# Tuning a nanobody against KstR2

A glutamine sits partway along a helix of KstR2, an HTH-type transcriptional repressor from Oceanospirillales, offering an amide that can both donate and accept hydrogen bonds. Around it lies a helical surface of leucines, alanines and charged residues, which is the site for our 117-residue nanobody.

Target sequence: MSDTVAIRPPAAAIDEQSPRERLLMAAASLFRSKGYDRTTVRDIANEVGILSGSIFHHFRNKDEILRAVMADCVDTLLINMDKALASAQTPEQRLRAMIRCELESILGEQGNALTVLVFEWRALSEESKTSLLASRSQYEQLWHHELQLAEDAGLVKESIDPLILRRFLGGALYWTTHWYQSDGDYNIDQLTEQAMALVMK

Starting nanobody: QVQLAESGGGLVQPGGSLRLSCSASGGTSRIRVMGWYRQAPGKQRELVASILMLETKPTNYADSVKGRFTISRDNVEKRVYLEMNNLKPEDTAVYYCNASAGSDHYWGQGTQVTVSS

Modelled complex:
Amino acid sequence: MSDTVAIRPPAAAIDEQSPRERLLMAAASLFRSKGYDRTTVRDIANEVGILSGSIFHHFRNKDEILRAVMADCVDTLLINMDKALASAQTPEQRLRAMIRCELESILGEQGNALTVLVFEWRALSEESKTSLLASRSQYEQLWHHELQLAEDAGLVKESIDPLILRRFLGGALYWTTHWYQSDGDYNIDQLTEQAMALVMK
Amino acid sequence: QVQLAESGGGLVQPGGSLRLSCSASGGTSRIRVMGWYRQAPGKQRELVASILMLETKPTNYADSVKGRFTISRDNVEKRVYLEMNNLKPEDTAVYYCNASAGSDHYWGQGTQVTVSS
Repeated sequence: MSDTVAIRPPAAAIDEQSPRERLLMAAASLFRSKGYDRTTVRDIANEVGILSGSIFHHFRNKDEILRAVMADCVDTLLINMDKALASAQTPEQRLRAMIRCELESILGEQGNALTVLVFEWRALSEESKTSLLASRSQYEQLWHHELQLAEDAGLVKESIDPLILRRFLGGALYWTTHWYQSDGDYNIDQLTEQAMALVMK
Repeated sequence: QVQLAESGGGLVQPGGSLRLSCSASGGTSRIRVMGWYRQAPGKQRELVASILMLETKPTNYADSVKGRFTISRDNVEKRVYLEMNNLKPEDTAVYYCNASAGSDHYWGQGTQVTVSS
């Protein structure tokens, strides 16, 4: 399914990160580029320059690594969305803030992890899915809540199921990783306005 | 390390009500989401309700409990409640509190809810 190019983290962020953080960033990058099934614990260890056995001081197996990548991503997304929504008043302002926030996440340091969260969910064990379900559902509930408010305010087409709208929008925002260039014709704010134009009636 | 303690389970007749409580202690400042799962005999554990422990407060419910169950919170004390009304025999299960704190997830020991005449 996913064959997109993984986003490489900034060098400064790598130097300041804990060993655990470096491991999770490498794992997210490999899961995105090779897929979960084809990525081994050894691949991850090699990417960060440690022995494979050292990974097991942090994680029991590959499923726990995948879960941690996703859990950390959801935690960061929830914090960032909460901040973005706190500064926005109207349903239109809140929808704009959420789109901008998700685009920044997709195109920034969380891009690999977010891609993994969206496209590798089925690879999690049932135990790991269960443990993440509440937090992942809350992130999606933020979207559903705000899209429903936007619909109630007459901002989006009533003929589109908000669940489906969210999924189309998520896919469209994700696809920017394939063509967006930060030094191109559009900055994130301008891209956000284009996405708003697509979603609003 | 977060520790979760549930209370409020018990035996109740169909149509009755119960209120579950879950309190979190230890490293609680990192808690983002709290919620309730349940597991009936022979079934998988399922999400019942969750609530965001941040400024924005959306709640989430399983379809089978909407309109009958209400989740609420005390964000200062990191405590959540589940008000269960109009209980049915299919609500019989062990109810587990869950918390998400950073990349970590925590479970309580569970409290039994039995709906039987």

Every structure and outcome here is computed from models of the complex, and none is measured. Numbering is sequential along each chain and follows no antibody scheme.

In the starting model, the nanobody's CDR2 loop lies against that glutamine, Gln138, and the target's Leu78, Asp82 and Leu142. Arg32 of CDR1 forms a salt bridge with target Asp75, CDR3 reaches target Arg20, and framework residues cover target Thr130 and Ala134. Each round mutates the incumbent, meaning the best design so far.

## 1. Asn98Lys and Ser100Gly

The Asn98Lys and Ser100Gly variant, set against the incumbent, is predicted to be a much weaker binder. These CDR3 residues originally only graze the target's Ser131 and Ser135, respectively. The variant has no reliable docked model, and such light contacts do not explain why. Lysine adds length and charge while glycine loosens the backbone, so either might disturb the loop. The starting design stays.

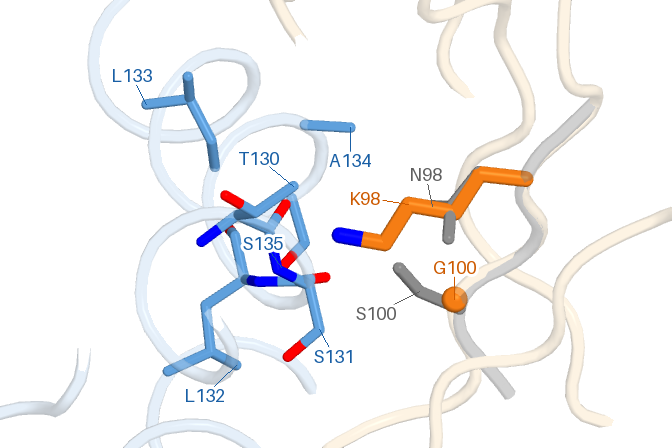
Asn98Lys and Ser100Gly are laid onto the earlier pose near target Ser131 and Ser135, with old side chains gray, new ones orange and target residues blue. The close-ups each come from a single predicted structure, whose polar contacts are dashed; the text counts only contacts that most of the models share.

## 2. Ser100Asn

Put simply, Ser100Asn makes the nanobody stick far more tightly in the prediction. Where serine only brushes target Ser135, the longer asparagine hydrogen-bonds to target Arg67, whose guanidinium group is a natural donor for an amide oxygen.

The neighbors adjust too. The nanobody's Asp104 gains a salt bridge with target Arg20, His105 settles against target Arg67, and Arg32 packs against target Asp75. In exchange, His105 loses its contact with target Leu132 and its bond to the backbone of target Ser131, and Trp107 leaves target Thr130. The benefit probably comes from reseating CDR3 as a whole. This variant becomes the incumbent.

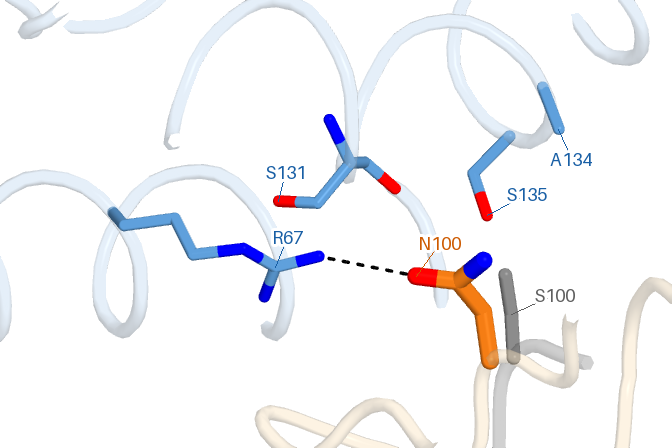
Ser100Asn is shown with target Arg67, Ser131, Ala134 and Ser135.

## 3. His105Glu

Modelling places His105Glu below the incumbent. In CDR3, histidine rests against the target's Arg67 and Ser131, whereas glutamate keeps only Ser131. You might expect an acid to pair with the arginine, but no salt bridge appears, and the bond from the nanobody's Asn100 to that arginine disappears. The flat ring may help hold Arg67 in position. His105 stays.

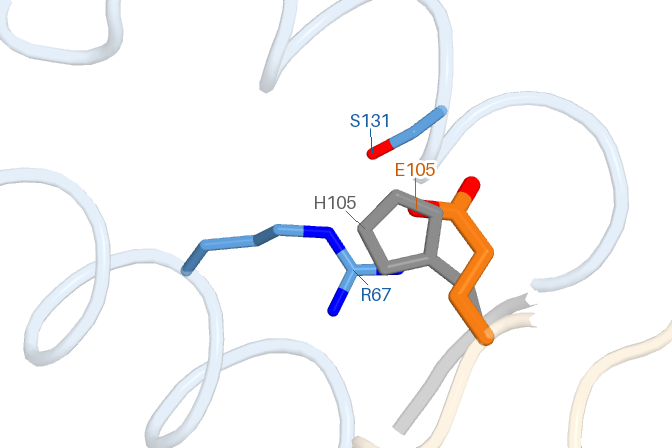
His105Glu is shown with target Arg67 and Ser131.

## 4. Glu55Lys

The Glu55Lys variant is predicted to bind about as well as the incumbent. This CDR2 residue hydrogen-bonds to target Asp82 through its backbone, before and after the mutation. Even a charge reversal leaves that bond available, which likely explains the indifference. Glu55 is retained.

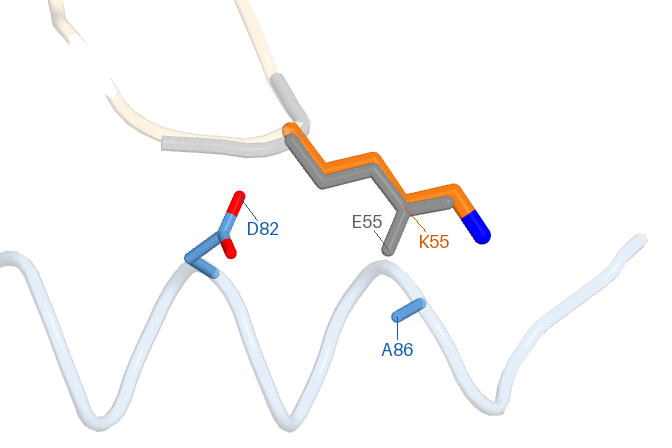
Glu55Lys is shown with target Asp82 and Ala86.

## 5. Ser103His

With Ser103His, the nanobody is expected to stick much as before. The CDR3 serine hydrogen-bonds to target Arg20 and lies against target Ala68 and Asp72. Histidine preserves all of this and adds packing with the target's Arg20 and Leu24. There seems to be room for a ring, but extra contact brings no clear reward, and the incumbent stands.

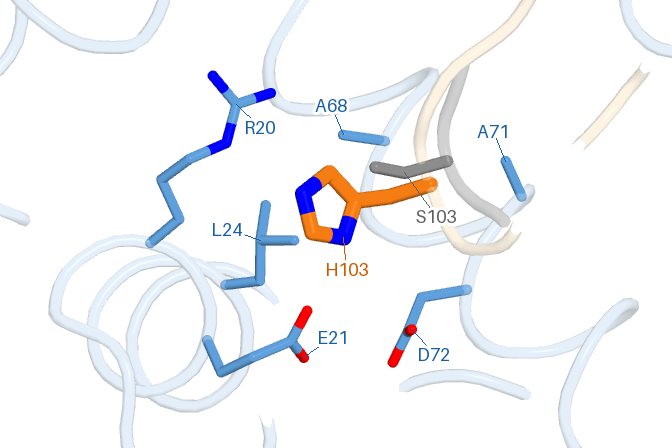
Ser103His is shown with target Arg20, Leu24, Ala68 and Asp72.

## 6. Leu52Asn and Leu54Val

The prediction puts Leu52Asn with Leu54Val far below the incumbent. Both CDR2 leucines lean on target Leu78, with Leu52 also touching target Leu142 and Leu54 touching target Asp82. The variant yields no trustworthy arrangement. Making one side chain polar and shortening the other plausibly weakens a hydrophobic patch, though this round cannot divide the blame. Both leucines stay.

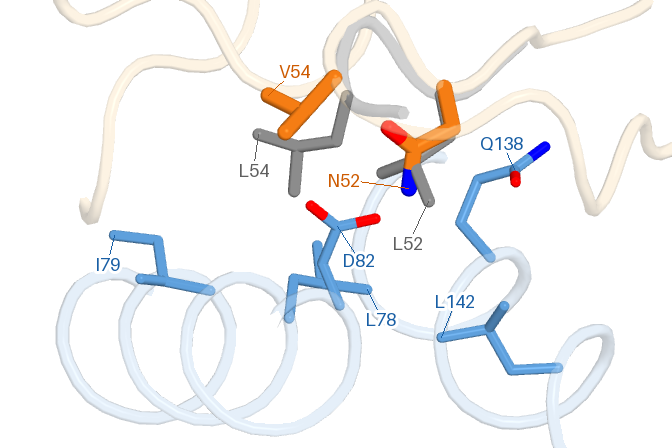
Leu52Asn and Leu54Val are laid onto the earlier pose near target Leu78, Asp82, Gln138 and Leu142.

## 7. Ser103Gly

Against the incumbent, the Ser103Gly variant is a far weaker binder in the model. Glycine loses serine's bond to target Arg20 and only skims target Ala71 and Asp72. The link between the nanobody's Asn100 and target Arg67 also goes. Since serine and histidine both serve here, the position appears to need a hydrogen-bonding side chain, or a backbone less flexible than glycine's. Ser103 stays.

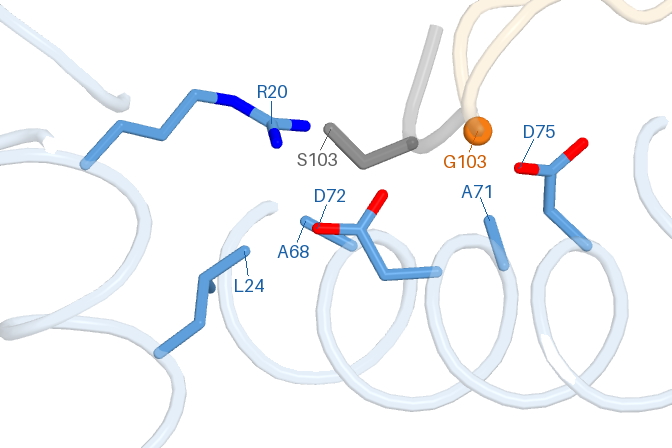
Ser103Gly is shown with target Arg20, Ala68, Ala71 and Asp72.

## 8. Leu52Val and Thr59Ile

Together, Leu52Val and Thr59Ile are predicted to loosen the nanobody's hold greatly. In the incumbent's CDR2, Leu52 contacts the target's Leu78 and Leu142, while Thr59 is only just in reach of its Gln138 and Gln141. No convincing complex emerges. Valine shortens one side chain and isoleucine removes a hydroxyl from the other, but we cannot tell which matters. Neither is kept.

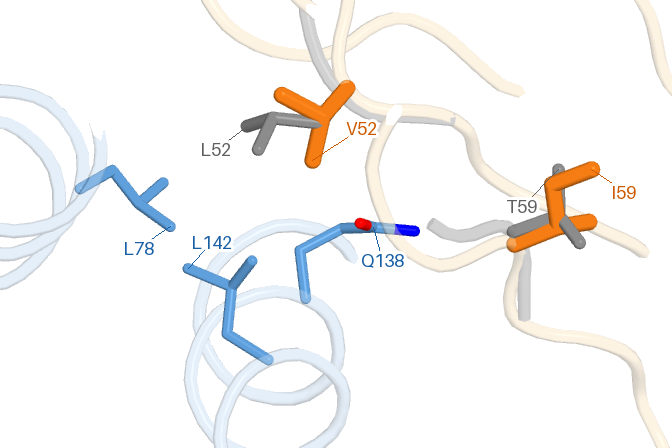
Leu52Val and Thr59Ile are laid onto the earlier pose near target Leu78, Gln138 and Leu142.

## 9. Leu52Thr and Pro58Asn

Computation ranks Leu52Thr with Pro58Asn above the incumbent. Threonine gives up leucine's contacts with target Leu78 and Leu142 and rests against target Gln138. Further along CDR2, asparagine drops proline's contact with target Leu142, keeps the backbone bond to Gln138 and adds a side-chain bond to it. The framework's Asn60 also gains a hydrogen bond to target Ser137.

Amides pair well, so the added polar bonds may outweigh the lost packing, although neither mutation is isolated. Notice that a short residue at 52 is tolerable in this company. Both mutations enter the incumbent.

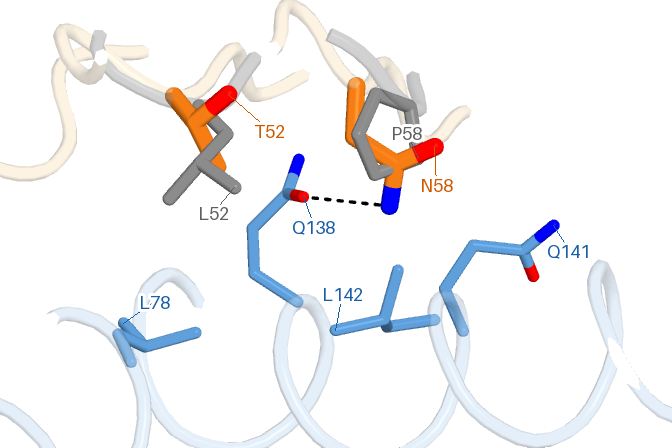
Leu52Thr and Pro58Asn are shown with target Leu78, Gln138, Gln141 and Leu142.

## 10. Thr52Leu and Thr56Leu

The Thr52Leu and Thr56Leu variant is a stronger predicted binder than the incumbent. The restored Leu52 regains target Leu78 while still touching target Gln138. At 56, leucine sacrifices threonine's side-chain bond to target Asp82, keeps the backbone bond, and nestles against the target's Asp82, Leu85 and Leu142. Elsewhere, the nanobody's Ser103 gains a backbone bond to target Arg67, and Val33 loses touch with target Gln138.

Burying leucines against leucines is a plausible source of the gain, for which the pair shares credit. Both are carried forward.

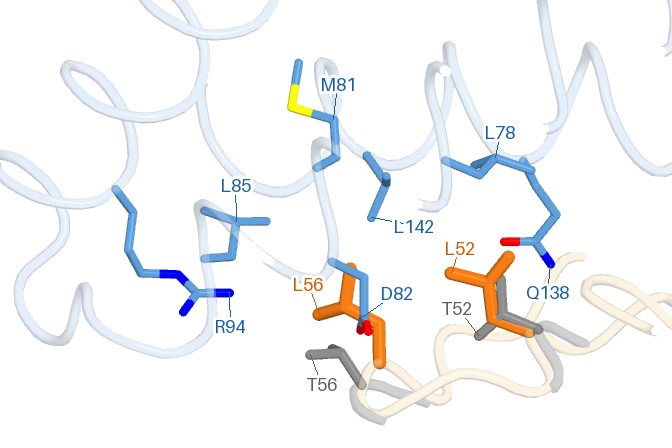
Thr52Leu and Thr56Leu are shown with target Leu78, Asp82, Leu85, Gln138 and Leu142.

## 11. Ser50Tyr and Asn58Asp

Ser50Tyr with Asn58Asp makes the nanobody stick far less tightly, by prediction. In CDR2, Ser50 bonds to target Gln138 through both backbone and side chain. Asn58, as now modelled, bonds to it through the backbone and touches target Leu142. The variant finds no dependable placement. Tyrosine may crowd the glutamine, and aspartate may put a charge against a hydrophobic residue. The incumbent is unchanged.

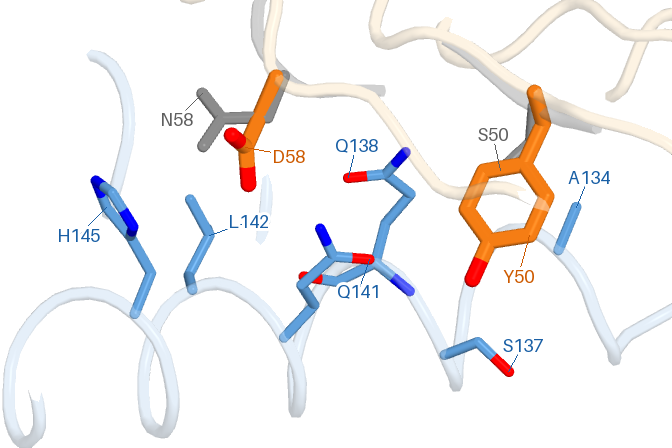
Ser50Tyr and Asn58Asp are shown with target Ala134, Ser137, Gln138 and Leu142.

## 12. Ser50Tyr and Thr59Asn

Ser50Tyr with Thr59Asn lands far below the incumbent in predicted binding. Again no credible complex forms. The nanobody's Thr59 makes only glancing contact with target Gln138, whereas Ser50 holds it twice. Suspicion falls on the bulky tyrosine shared with round 11, though it has not been tested alone. Both mutations are dropped.

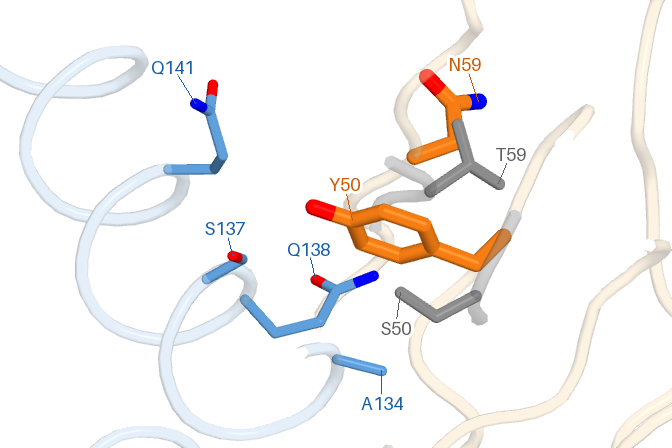
Ser50Tyr and Thr59Asn are shown with target Ala134, Ser137, Gln138 and Gln141.

## 13. Leu52Asn

The Leu52Asn variant is computed to be a much weaker binder than the incumbent. Leucine sits against the target's Leu78 and Gln138, and with asparagine the model cannot settle on a docking. This mutation therefore suffices for a large loss, at least in this background. Threonine's tolerance in round 9 argues against a simple ban on polarity, so perhaps an amide in particular fits poorly beside target Leu78. Leu52 stays.

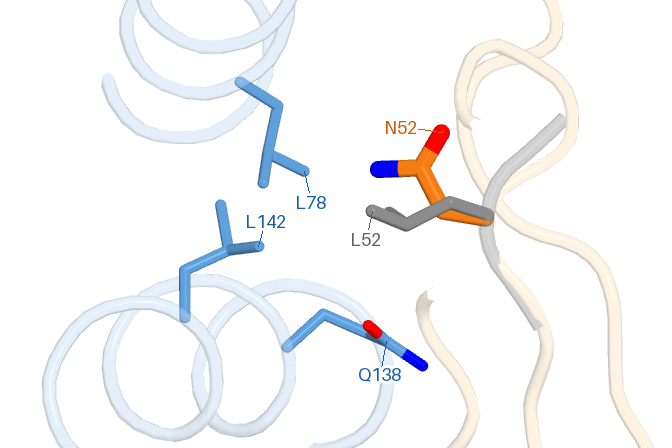
Leu52Asn is laid onto the earlier pose near target Leu78, Gln138 and Leu142.

## 14. Arg32Phe and Ser50Arg

Combining Arg32Phe and Ser50Arg is expected to weaken the nanobody's grip sharply. Arg32 pairs with target Asp75 and lies along target Ile79, and phenylalanine cannot supply that salt bridge. Arginine at 50 puts a long, charged chain where a small hydroxyl meets target Gln138. Either could explain why no reliable complex is found. Neither is adopted.

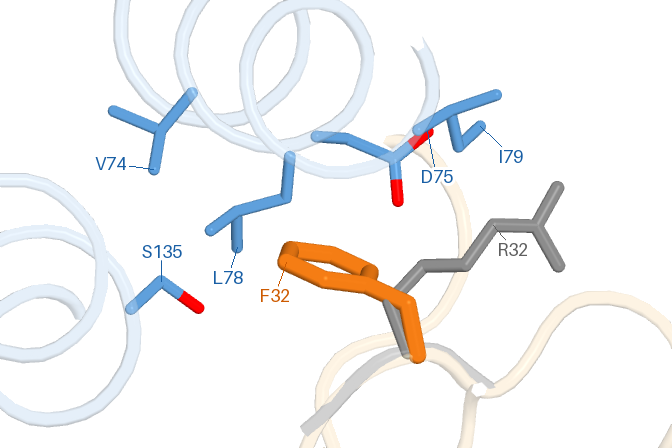
Arg32Phe is laid onto the earlier pose near target Asp75, Leu78 and Ile79.

## 15. Arg30Lys

The calculation places Arg30Lys roughly level with the incumbent. Both side chains are positive, and both make only marginal contact with target Asp75 from CDR1. A conservative swap at the rim apparently changes little, and Arg30 is retained.

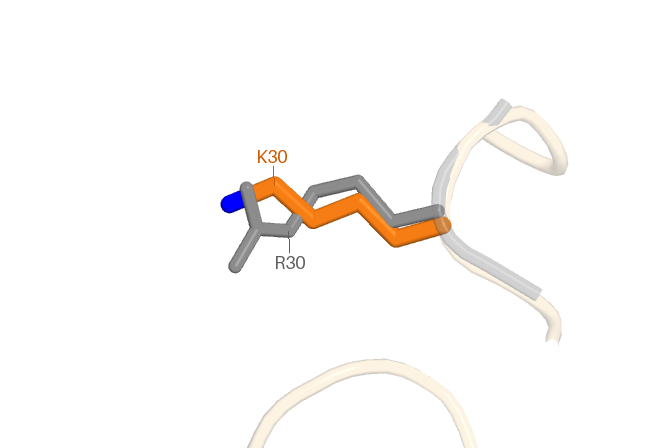
Arg30Lys is shown with no target residue near enough to be drawn.

## What KstR2 wants from a binder

The best design comes from round 10 and differs from the start by Thr56Leu, Pro58Asn and Ser100Asn. Its interface is modelled with confidence, and its predicted binding is far better than the starting nanobody's.

Final nanobody: QVQLAESGGGLVQPGGSLRLSCSASGGTSRIRVMGWYRQAPGKQRELVASILMLELKNTNYADSVKGRFTISRDNVEKRVYLEMNNLKPEDTAVYYCNANAGSDHYWGQGTQVTVSS

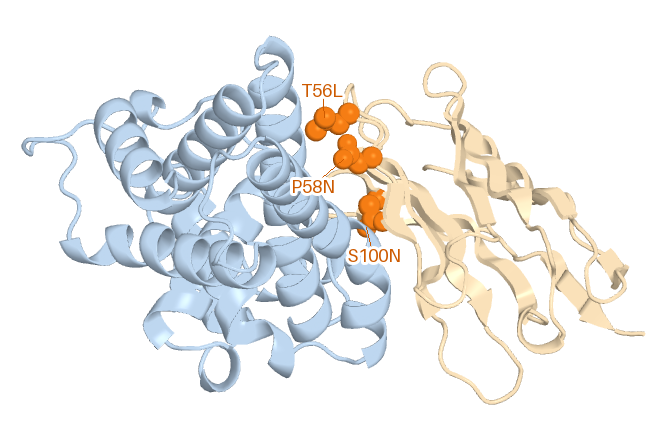
The whole final complex is shown with the target pale blue, the nanobody pale orange and the side chains that differ from the start as orange spheres.

The predictions favor a CDR2 that combines hydrophobic packing with polar bonds. Leucines at 52, 54 and 56 cover the target's Leu78, Leu85 and Leu142, while a small Ser50 and the backbone of Asn58 hold target Gln138. Arg32 supplies a positive partner for target Asp75. The framework's Tyr37 and Leu47 cover target Ala134, though neither was varied.

In CDR3, the models favor polar partners for the target's Arg20 and Arg67: asparagine at 100, serine or histidine at 103, aspartate at 104 and histidine at 105. In the final model His105 bonds to Arg67 and Asn100 no longer does, so the asparagine may act partly by shaping the loop.

Positions 30 and 55 accept lysine with little predicted effect. The predictions argue against asparagine at 52, glycine at 103 and glutamate at 105. They also discourage large residues at 50, although that evidence comes only from paired mutations.